A surface rich in alanine, glycine and proline gives a binder few large side chains to grip, leaving mostly small nonpolar groups, exposed backbone and scattered charges. A nanobody faced such a site on its target, a transport-associated OB type 2 domain-containing protein from unclassified Gemmatimonadota. All structures and binding outcomes here were computed, not measured.

Target sequence: MTHEQEEAFDLGDRVAVLNDGRLEQVGAADELYERPASLFVATFVGRANVVRGGGATARALGAHDGEVLVVRPERLRFADAGLPGTVRERRYTGAAAFYQVETERGERLEVLAGPEAARVGDRVYLEPAGVLTFPEERA

Starting nanobody: QVQLVESGGGLVQAGGSLRLSCAASGITLKKLLVAWYRQDPGKQRALVARIFSNNLGQYDDSVKGRFTISRDNAKNTVHLQMNSLKPEDTAVYYCNAFDQMLGEDYWGQGTQVTVSS

Backbone model:
């Protein structure tokens, strides 16, 4: 049995994304990023926090039961209220940093924020500025 | 001690509007995740709309563009503006407040919305 790779093809101003030889989506790069047609496309085209519905983390971030939530690191914000967590890692990238925040359930979420937004060991709260949701699976 | 009280329900003709209100006492809604759920007879409650403390709104697909959730922190109240109502919007609507820190839910007793043809 062969496993086909996930693929993307540049078609000039458009990108085609395939999954196991099936066309998932065709569009401009920013369209695929902002409005992915499926969970596969959402996770293929860029960084994503993926959270299964049915738990406190998913609910706090806006997922319904039976859905998978995707939130981009730049759409997850440190806030004065929301999902509690602890900063475990910080990776400086210049004008910003990626933060790894661990929830009280042990889940890891990535946040893109200012380079001095938090320090490792800080207790923080997270709120989304935008999320994507998809069906958990096709039966 | 904690109490959520819904109001604004009633009977309305299709195409009409209602504004639901959820007033809280014994708890401050400002930092909580607040939502409206609906329940049809014999079914589980289903999310209609949700508002985060940063005022980001999230909506079930069936109500997008017709319903708007909003927060009035000065009055410790959350509203659901329901426009372009349809008979299928008929249900009991419940206010929910979720404390993300504690993982605790608070529920109102519900308000009936009935949309006639």
């Amino acid at each position: 049995m062969t496993h086909e790779q996930e693929e993307a093809f540049d078609l000039g101003d458009r990108v085609a994304v395939l999954n196991d030889g099936r066309l998932e989506q065709v569009g401009a790069a920013d369209e695929l990023y902002e409005r992915p047609a499926s969970l596969f496309v959402a996770t293929f085209v860029g960084r994503a926090n993926v959270v299964r519905g049915g738990g406190a983390t998913a609910r706090a971030l806006g997922a319904h039961d039976g859905e998978v939530l995707v939130v981009r690191p730049e759409r997850l914000r440190f806030a004065d209220a929301g999902l509690p967590g602890t900063v475990r890692e910080r990776r400086y990238t210049g004008a910003a940093a990626f933060y790894q925040v661990e929830t009280e359930r042990g889940e890891r979420l990535e946040v893109l924020a200012g380079p001095e937004a938090a320090r490792v060991g800080d207790r923080v709260y997270l709120e989304p500025a935008g999320v994507l949701t998809f069906p958990e699976e096709r039966a | 001690q904690v109490q959520l009280v819904e109001s604004g329900g009633g009977l309305v003709q299709a195409g009409g509007s209602l504004r639901l209100s959820c007033a809280a006492s014994g708890i401050t809604l400002k930092k909580l995740l607040v939502a409206w759920y609906r329940q049809d007879p014999g079914k589980q409650r289903a999310l209609v709309a949700r508002i985060f403390s940063n005022n980001l709104g999230q909506y079930d697909d069936s109500v997008k563009g017709r319903f708007t959730i909003s927060r009035d922190n000065a009055k410790n109240t959350v509203h659901l503006q329901m426009n372009s109502l349809k008979p299928e919007d008929t249900a009991v609507y419940y206010c929910n407040a979720f404390d993300q820190m504690l993982g605790e839910d608070y529920w109102g007793q519900g308000t009936q919305v009935t949309v006639s043809s």

Numbering ran sequentially along each chain, and residues not marked as the target's belong to the binder. Initially, CDR2 lay against target E127 to A129, while N96, F98 and D105 of CDR3 surrounded target R59.

The first candidate changed M to A at position 101, in CDR3, and scored above the start. Methionine had rested against target P84 and Y125, which alanine only brushed, suggesting that the long side chain cost more than its contacts returned. The edit was kept.

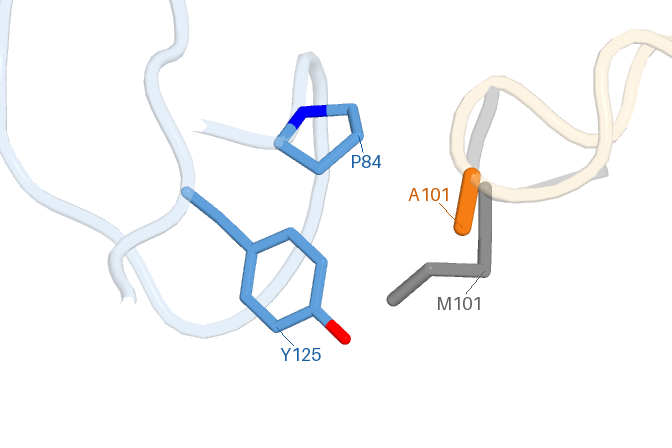
M to A at position 101 beside target P84 and Y125, with the old side chain gray, the new one orange and target residues blue. Each close-up shows one of several predicted models, with close polar atoms joined by dashes; some don't hold up in repeat predictions, and the text doesn't count them.

Changing A to P at position 101 scored far below the best design so far. Alanine had sat lightly by target G82 and P84, but the proline variant could not be placed reliably. Proline's constrained backbone may have distorted the loop, and alanine stayed.

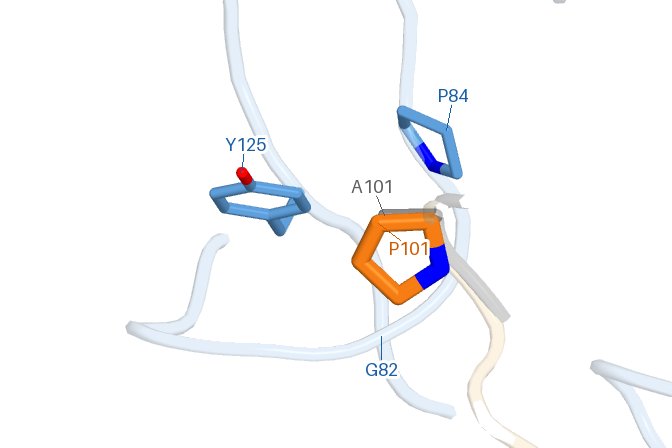
A to P at position 101, with target G82, P84 and Y125.

With L to F at position 56, in CDR2, the candidate scored above the best design so far and replaced it. The ring retained leucine's contacts with target P128 and A129 and reached G130. A flat side chain plausibly covered these small residues better.

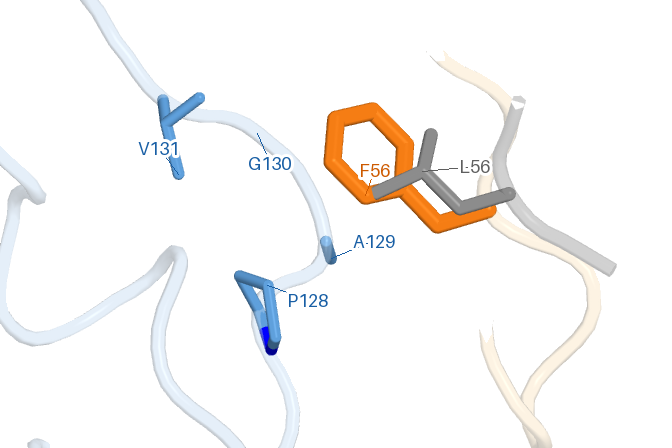
L to F at position 56, with target P128 to V131.

The next candidate combined F to W at position 52, Q to A at position 100 and E to D at position 104. It scored above the best design so far, and all three were kept. In CDR2, tryptophan preserved phenylalanine's contacts, spread onto target A60 and G62, and hydrogen-bonded to the A60 backbone, something a phenyl ring cannot do. In CDR3, A100 gave up glutamine's hydrogen bonds but still touched target G82, while position 104 had no lasting contact. Tryptophan was a plausible contributor, though never tested alone.

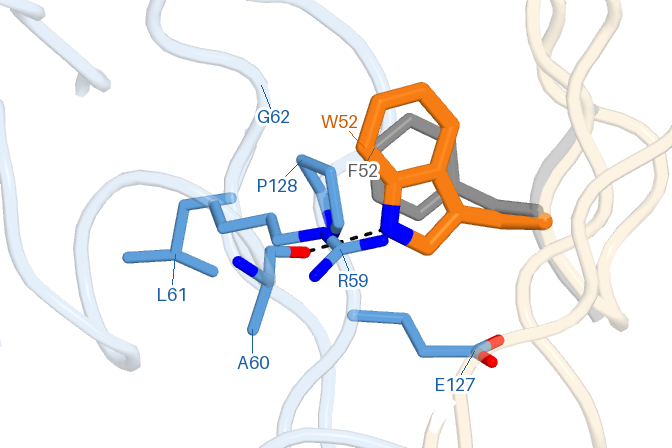
F to W at position 52, with target R59 to G62, E127 and P128.

Together, F to I at position 56, F to D at position 98 and A to K at position 101 scored far below the best design so far. They removed two contacting rings and put a long, charged residue near target P84. No dependable structure emerged to show which mattered.

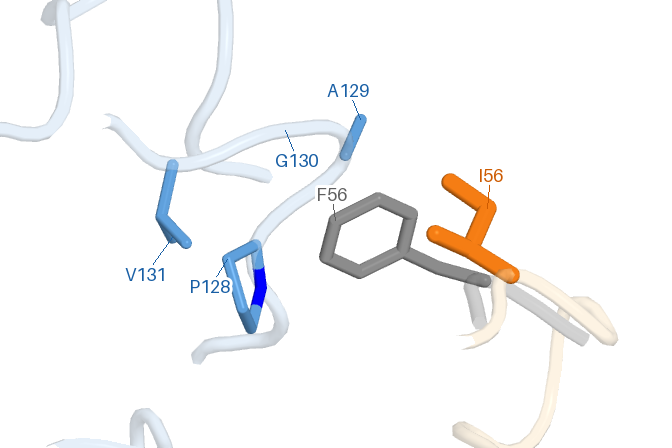
F to I at position 56, with target P128 to V131.

An edit of N to I at position 54, in CDR2, scored below the best design so far. Isoleucine kept the backbone hydrogen bond to target E127 and reached target R77, but lost asparagine's bond to the target P128 backbone. That may have been a poor trade in this setting.

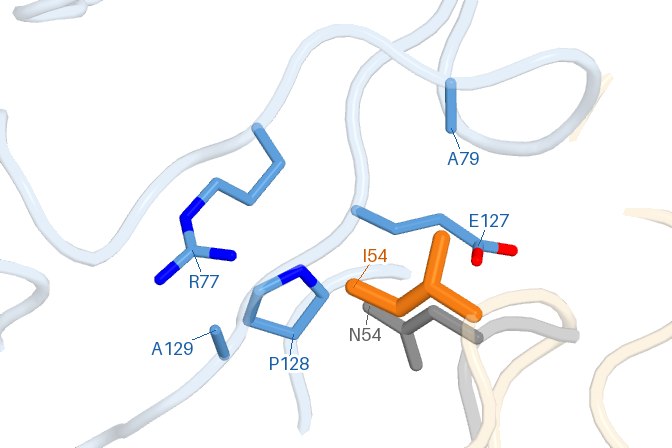
N to I at position 54, with target R77, E127 and P128.

A candidate carrying F to Y at position 56, F to L at position 98 and D to Y at position 105 scored below the best design so far. Y56 hydrogen-bonded to the target V131 backbone but left target P128. L98 only grazed target R59, and Y105 replaced the salt bridge to that arginine with simple packing. A looser hold on R59 was one possible cause.

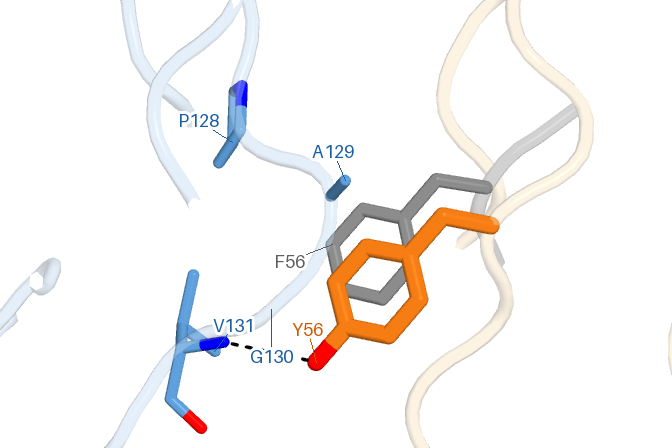
F to Y at position 56, with target P128 to V131.

Changing L to W at position 33, F to T at position 98 and A to G at position 100 scored far below the best design so far, with no trustworthy binding arrangement. The edits added CDR1 bulk near target A60, removed the ring against target R59 and probably loosened CDR3, but their effects were inseparable.

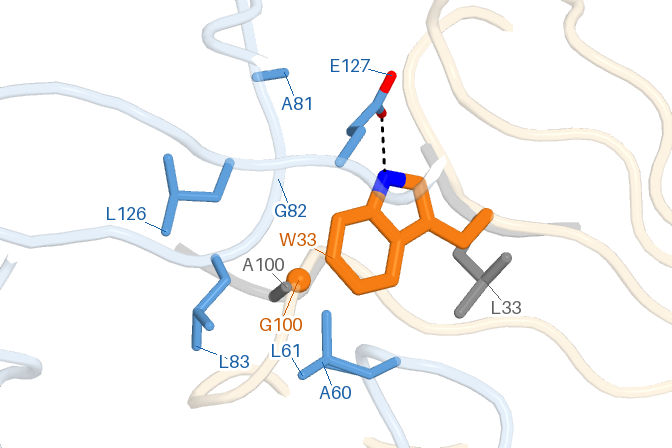
L to W at position 33 and A to G at position 100, with target A60, L61, A81 and G82.

With K to F at position 31, Q to S at position 58 and F to D at position 98, the candidate scored far below the best design so far. F31 still met target A81, and D98 gained a salt bridge with target R59. However, the shorter S58 lost glutamine's hydrogen bond to the target G62 backbone, and the binder shifted. An attractive new charge pair did not ensure a better interface.

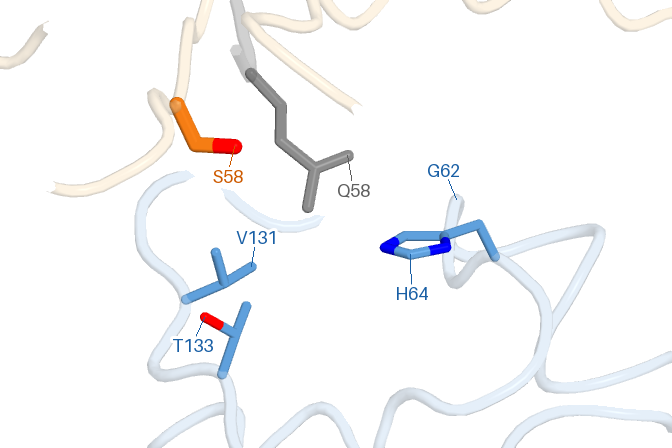
Q to S at position 58, with target G62, H64 and V131.

The combination of W to Y at position 52, F to T at position 56 and D to Y at position 105 scored far below the best design so far. It shrank two broadly contacting CDR2 side chains and removed the charge paired with target R59. Its placement was too uncertain to reveal new contacts.

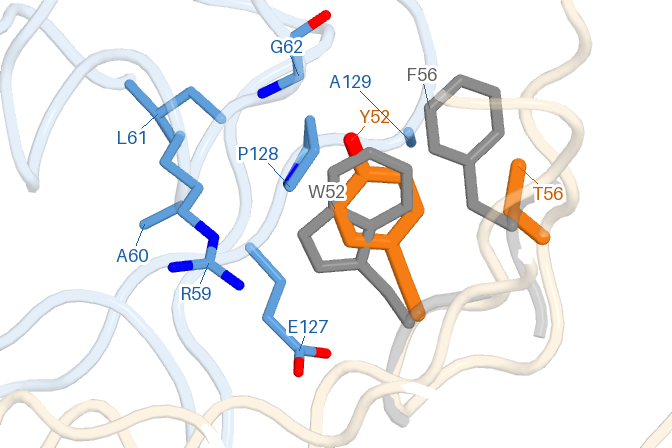
W to Y at position 52 and F to T at position 56, laid onto the earlier design's pose, with target R59 to G62 and E127 to A129.

Changing F to W at position 56 scored far below the best design so far. Both rings lay along target P128 to V131, so the contacts did not explain the drop. Phenylalanine stayed.

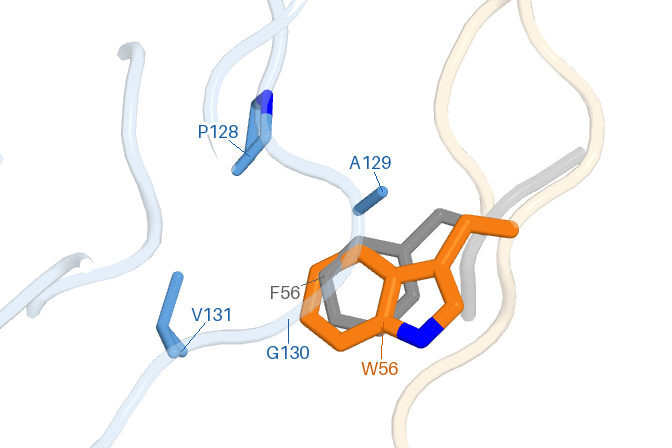
F to W at position 56, with target P128 to V131.

Within CDR3, N to W at position 96, F to W at position 98 and A to I at position 101 together scored far below the best design so far. W96 lost asparagine's hydrogen bond to target R59 and found no stable partner, although W98 bonded to that arginine's backbone and I101 met target Y125. The added bulk may have fitted the loop poorly.

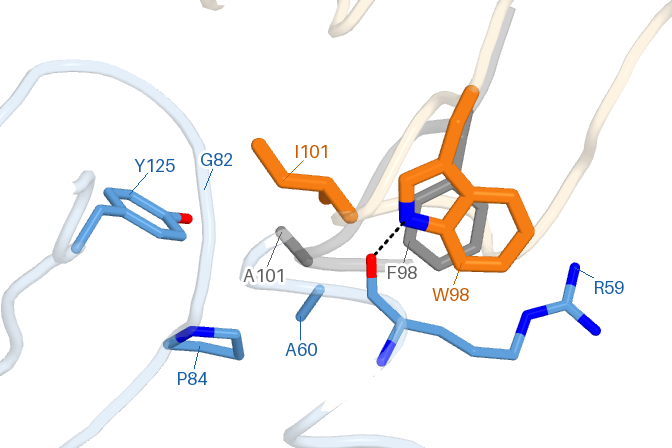
F to W at position 98 and A to I at position 101, with target R59, P84 and Y125.

Another candidate joined R to Y at position 50, F to L at position 56 and A to G at position 101, and scored far below the best design so far. It removed the arginine that bonded to the backbone of target G62 and A63 and reversed the earlier gain at position 56. Without a credible complex, the cause remained open.

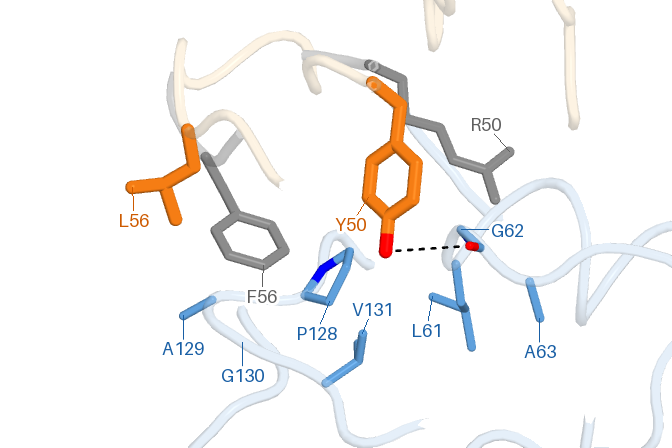
R to Y at position 50 and F to L at position 56, with target L61 to A63 and P128 to V131.

With N to I at position 54, L to T at position 102 and G to E at position 103, the candidate scored above the best design so far and took its place. I54 again reached target R77, and T102 made no lasting contact. Where glycine had no partner, E103 in CDR3 lay against target A56 and formed a salt bridge with target R105. Since I54 alone had scored lower, the gain apparently depended on the CDR3 edits, most plausibly through this charge pair.

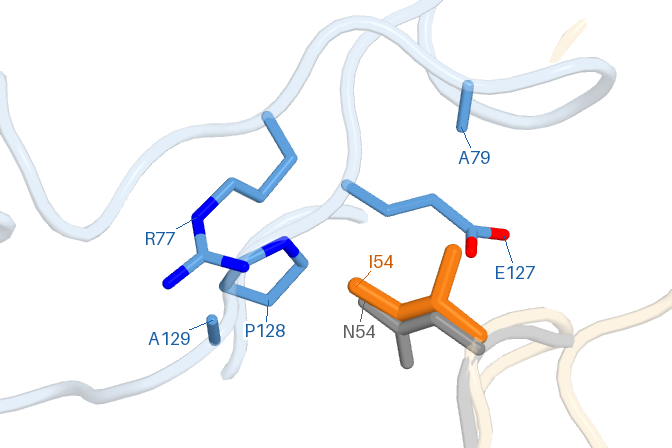
N to I at position 54, with target R77, E127 and A129.

Editing K to H at position 31, N to G at position 55 and G to E at position 57 scored above the best design so far, and all three were carried forward. In CDR1, histidine touched target A81 as lysine had. Neither CDR2 position engaged the target steadily, and W52 lost contact with target L61, leaving the improvement unexplained.

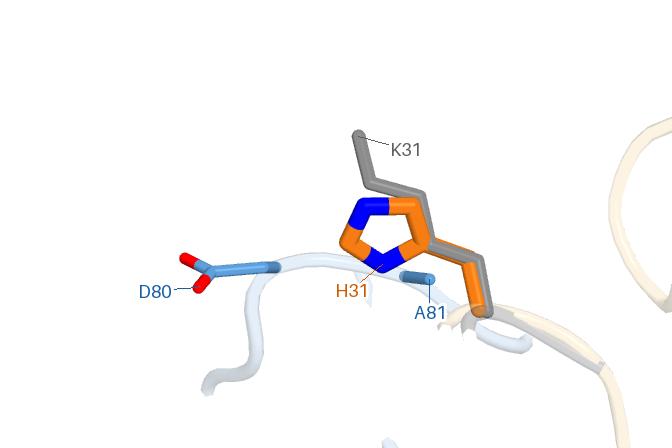
K to H at position 31, with target D80 and A81.

A candidate with R to E at position 50, I to L at position 54 and A to G at position 100 scored below the best design so far. E50 removed a positive charge near target R59 and hydrogen-bonded to target H64, but lost the bonds to the backbone of target G62 and A63. L54 added contact with target A79, while G100 only skimmed target G82. The lost contacts may have outweighed the relief of repulsion.

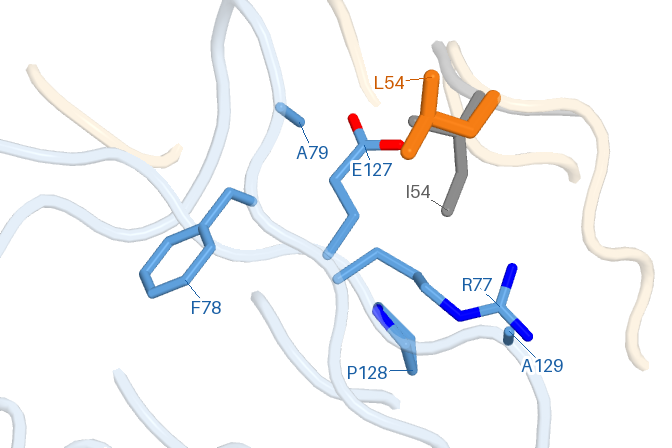
I to L at position 54, with target R77, A79 and E127.

Changing D to N at position 105 scored about level with the best design so far, so aspartate stayed. Its salt bridge with target R59 became a hydrogen bond, suggesting that a neutral polar partner sufficed there.

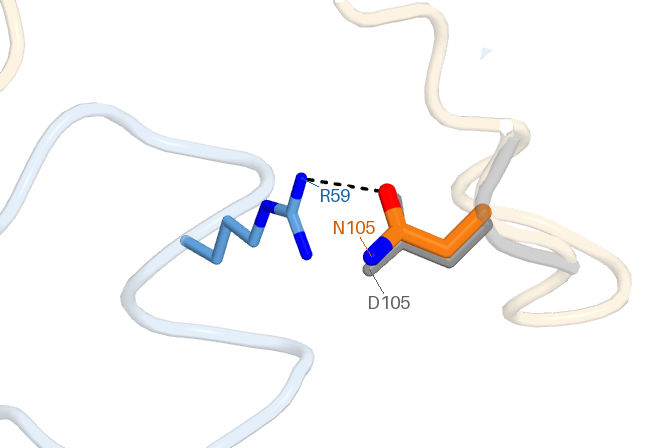
D to N at position 105, with target R59.

The best design overall carried H31, W52, I54, G55, F56, E57, A100, A101, T102, E103 and D104. It scored far above the start, with a confidently predicted interface.

Final sequence: QVQLVESGGGLVQAGGSLRLSCAASGITLKHLLVAWYRQDPGKQRALVARIWSIGFEQYDDSVKGRFTISRDNAKNTVHLQMNSLKPEDTAVYYCNAFDAATEDDYWGQGTQVTVSS

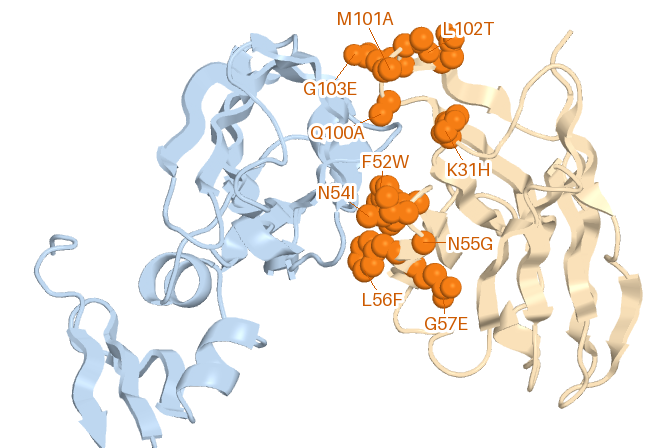
The final complex, with the target pale blue, the binder pale orange and side chains that differ from the start as orange spheres.

The predictions favored a CDR2 that covered the target's small residues and bonded to its backbone. That meant tryptophan at position 52 across target A60 and P128, phenylalanine at 56 along target P128 to V131, and the hydrogen-bond donors R50 and Q58 at target G62, with S53 and the backbone of position 54 holding target E127. In CDR3, they favored N96, F98 and aspartate or asparagine at 105 around target R59, alanines at 100 and 101, and glutamate at 103 facing target R105. Several of these preferences rested only on combined edits or unchanged contacts. The clearest things to avoid were proline at 101 and tryptophan at 56, and every combination that replaced R50 or F98 was also predicted to do worse.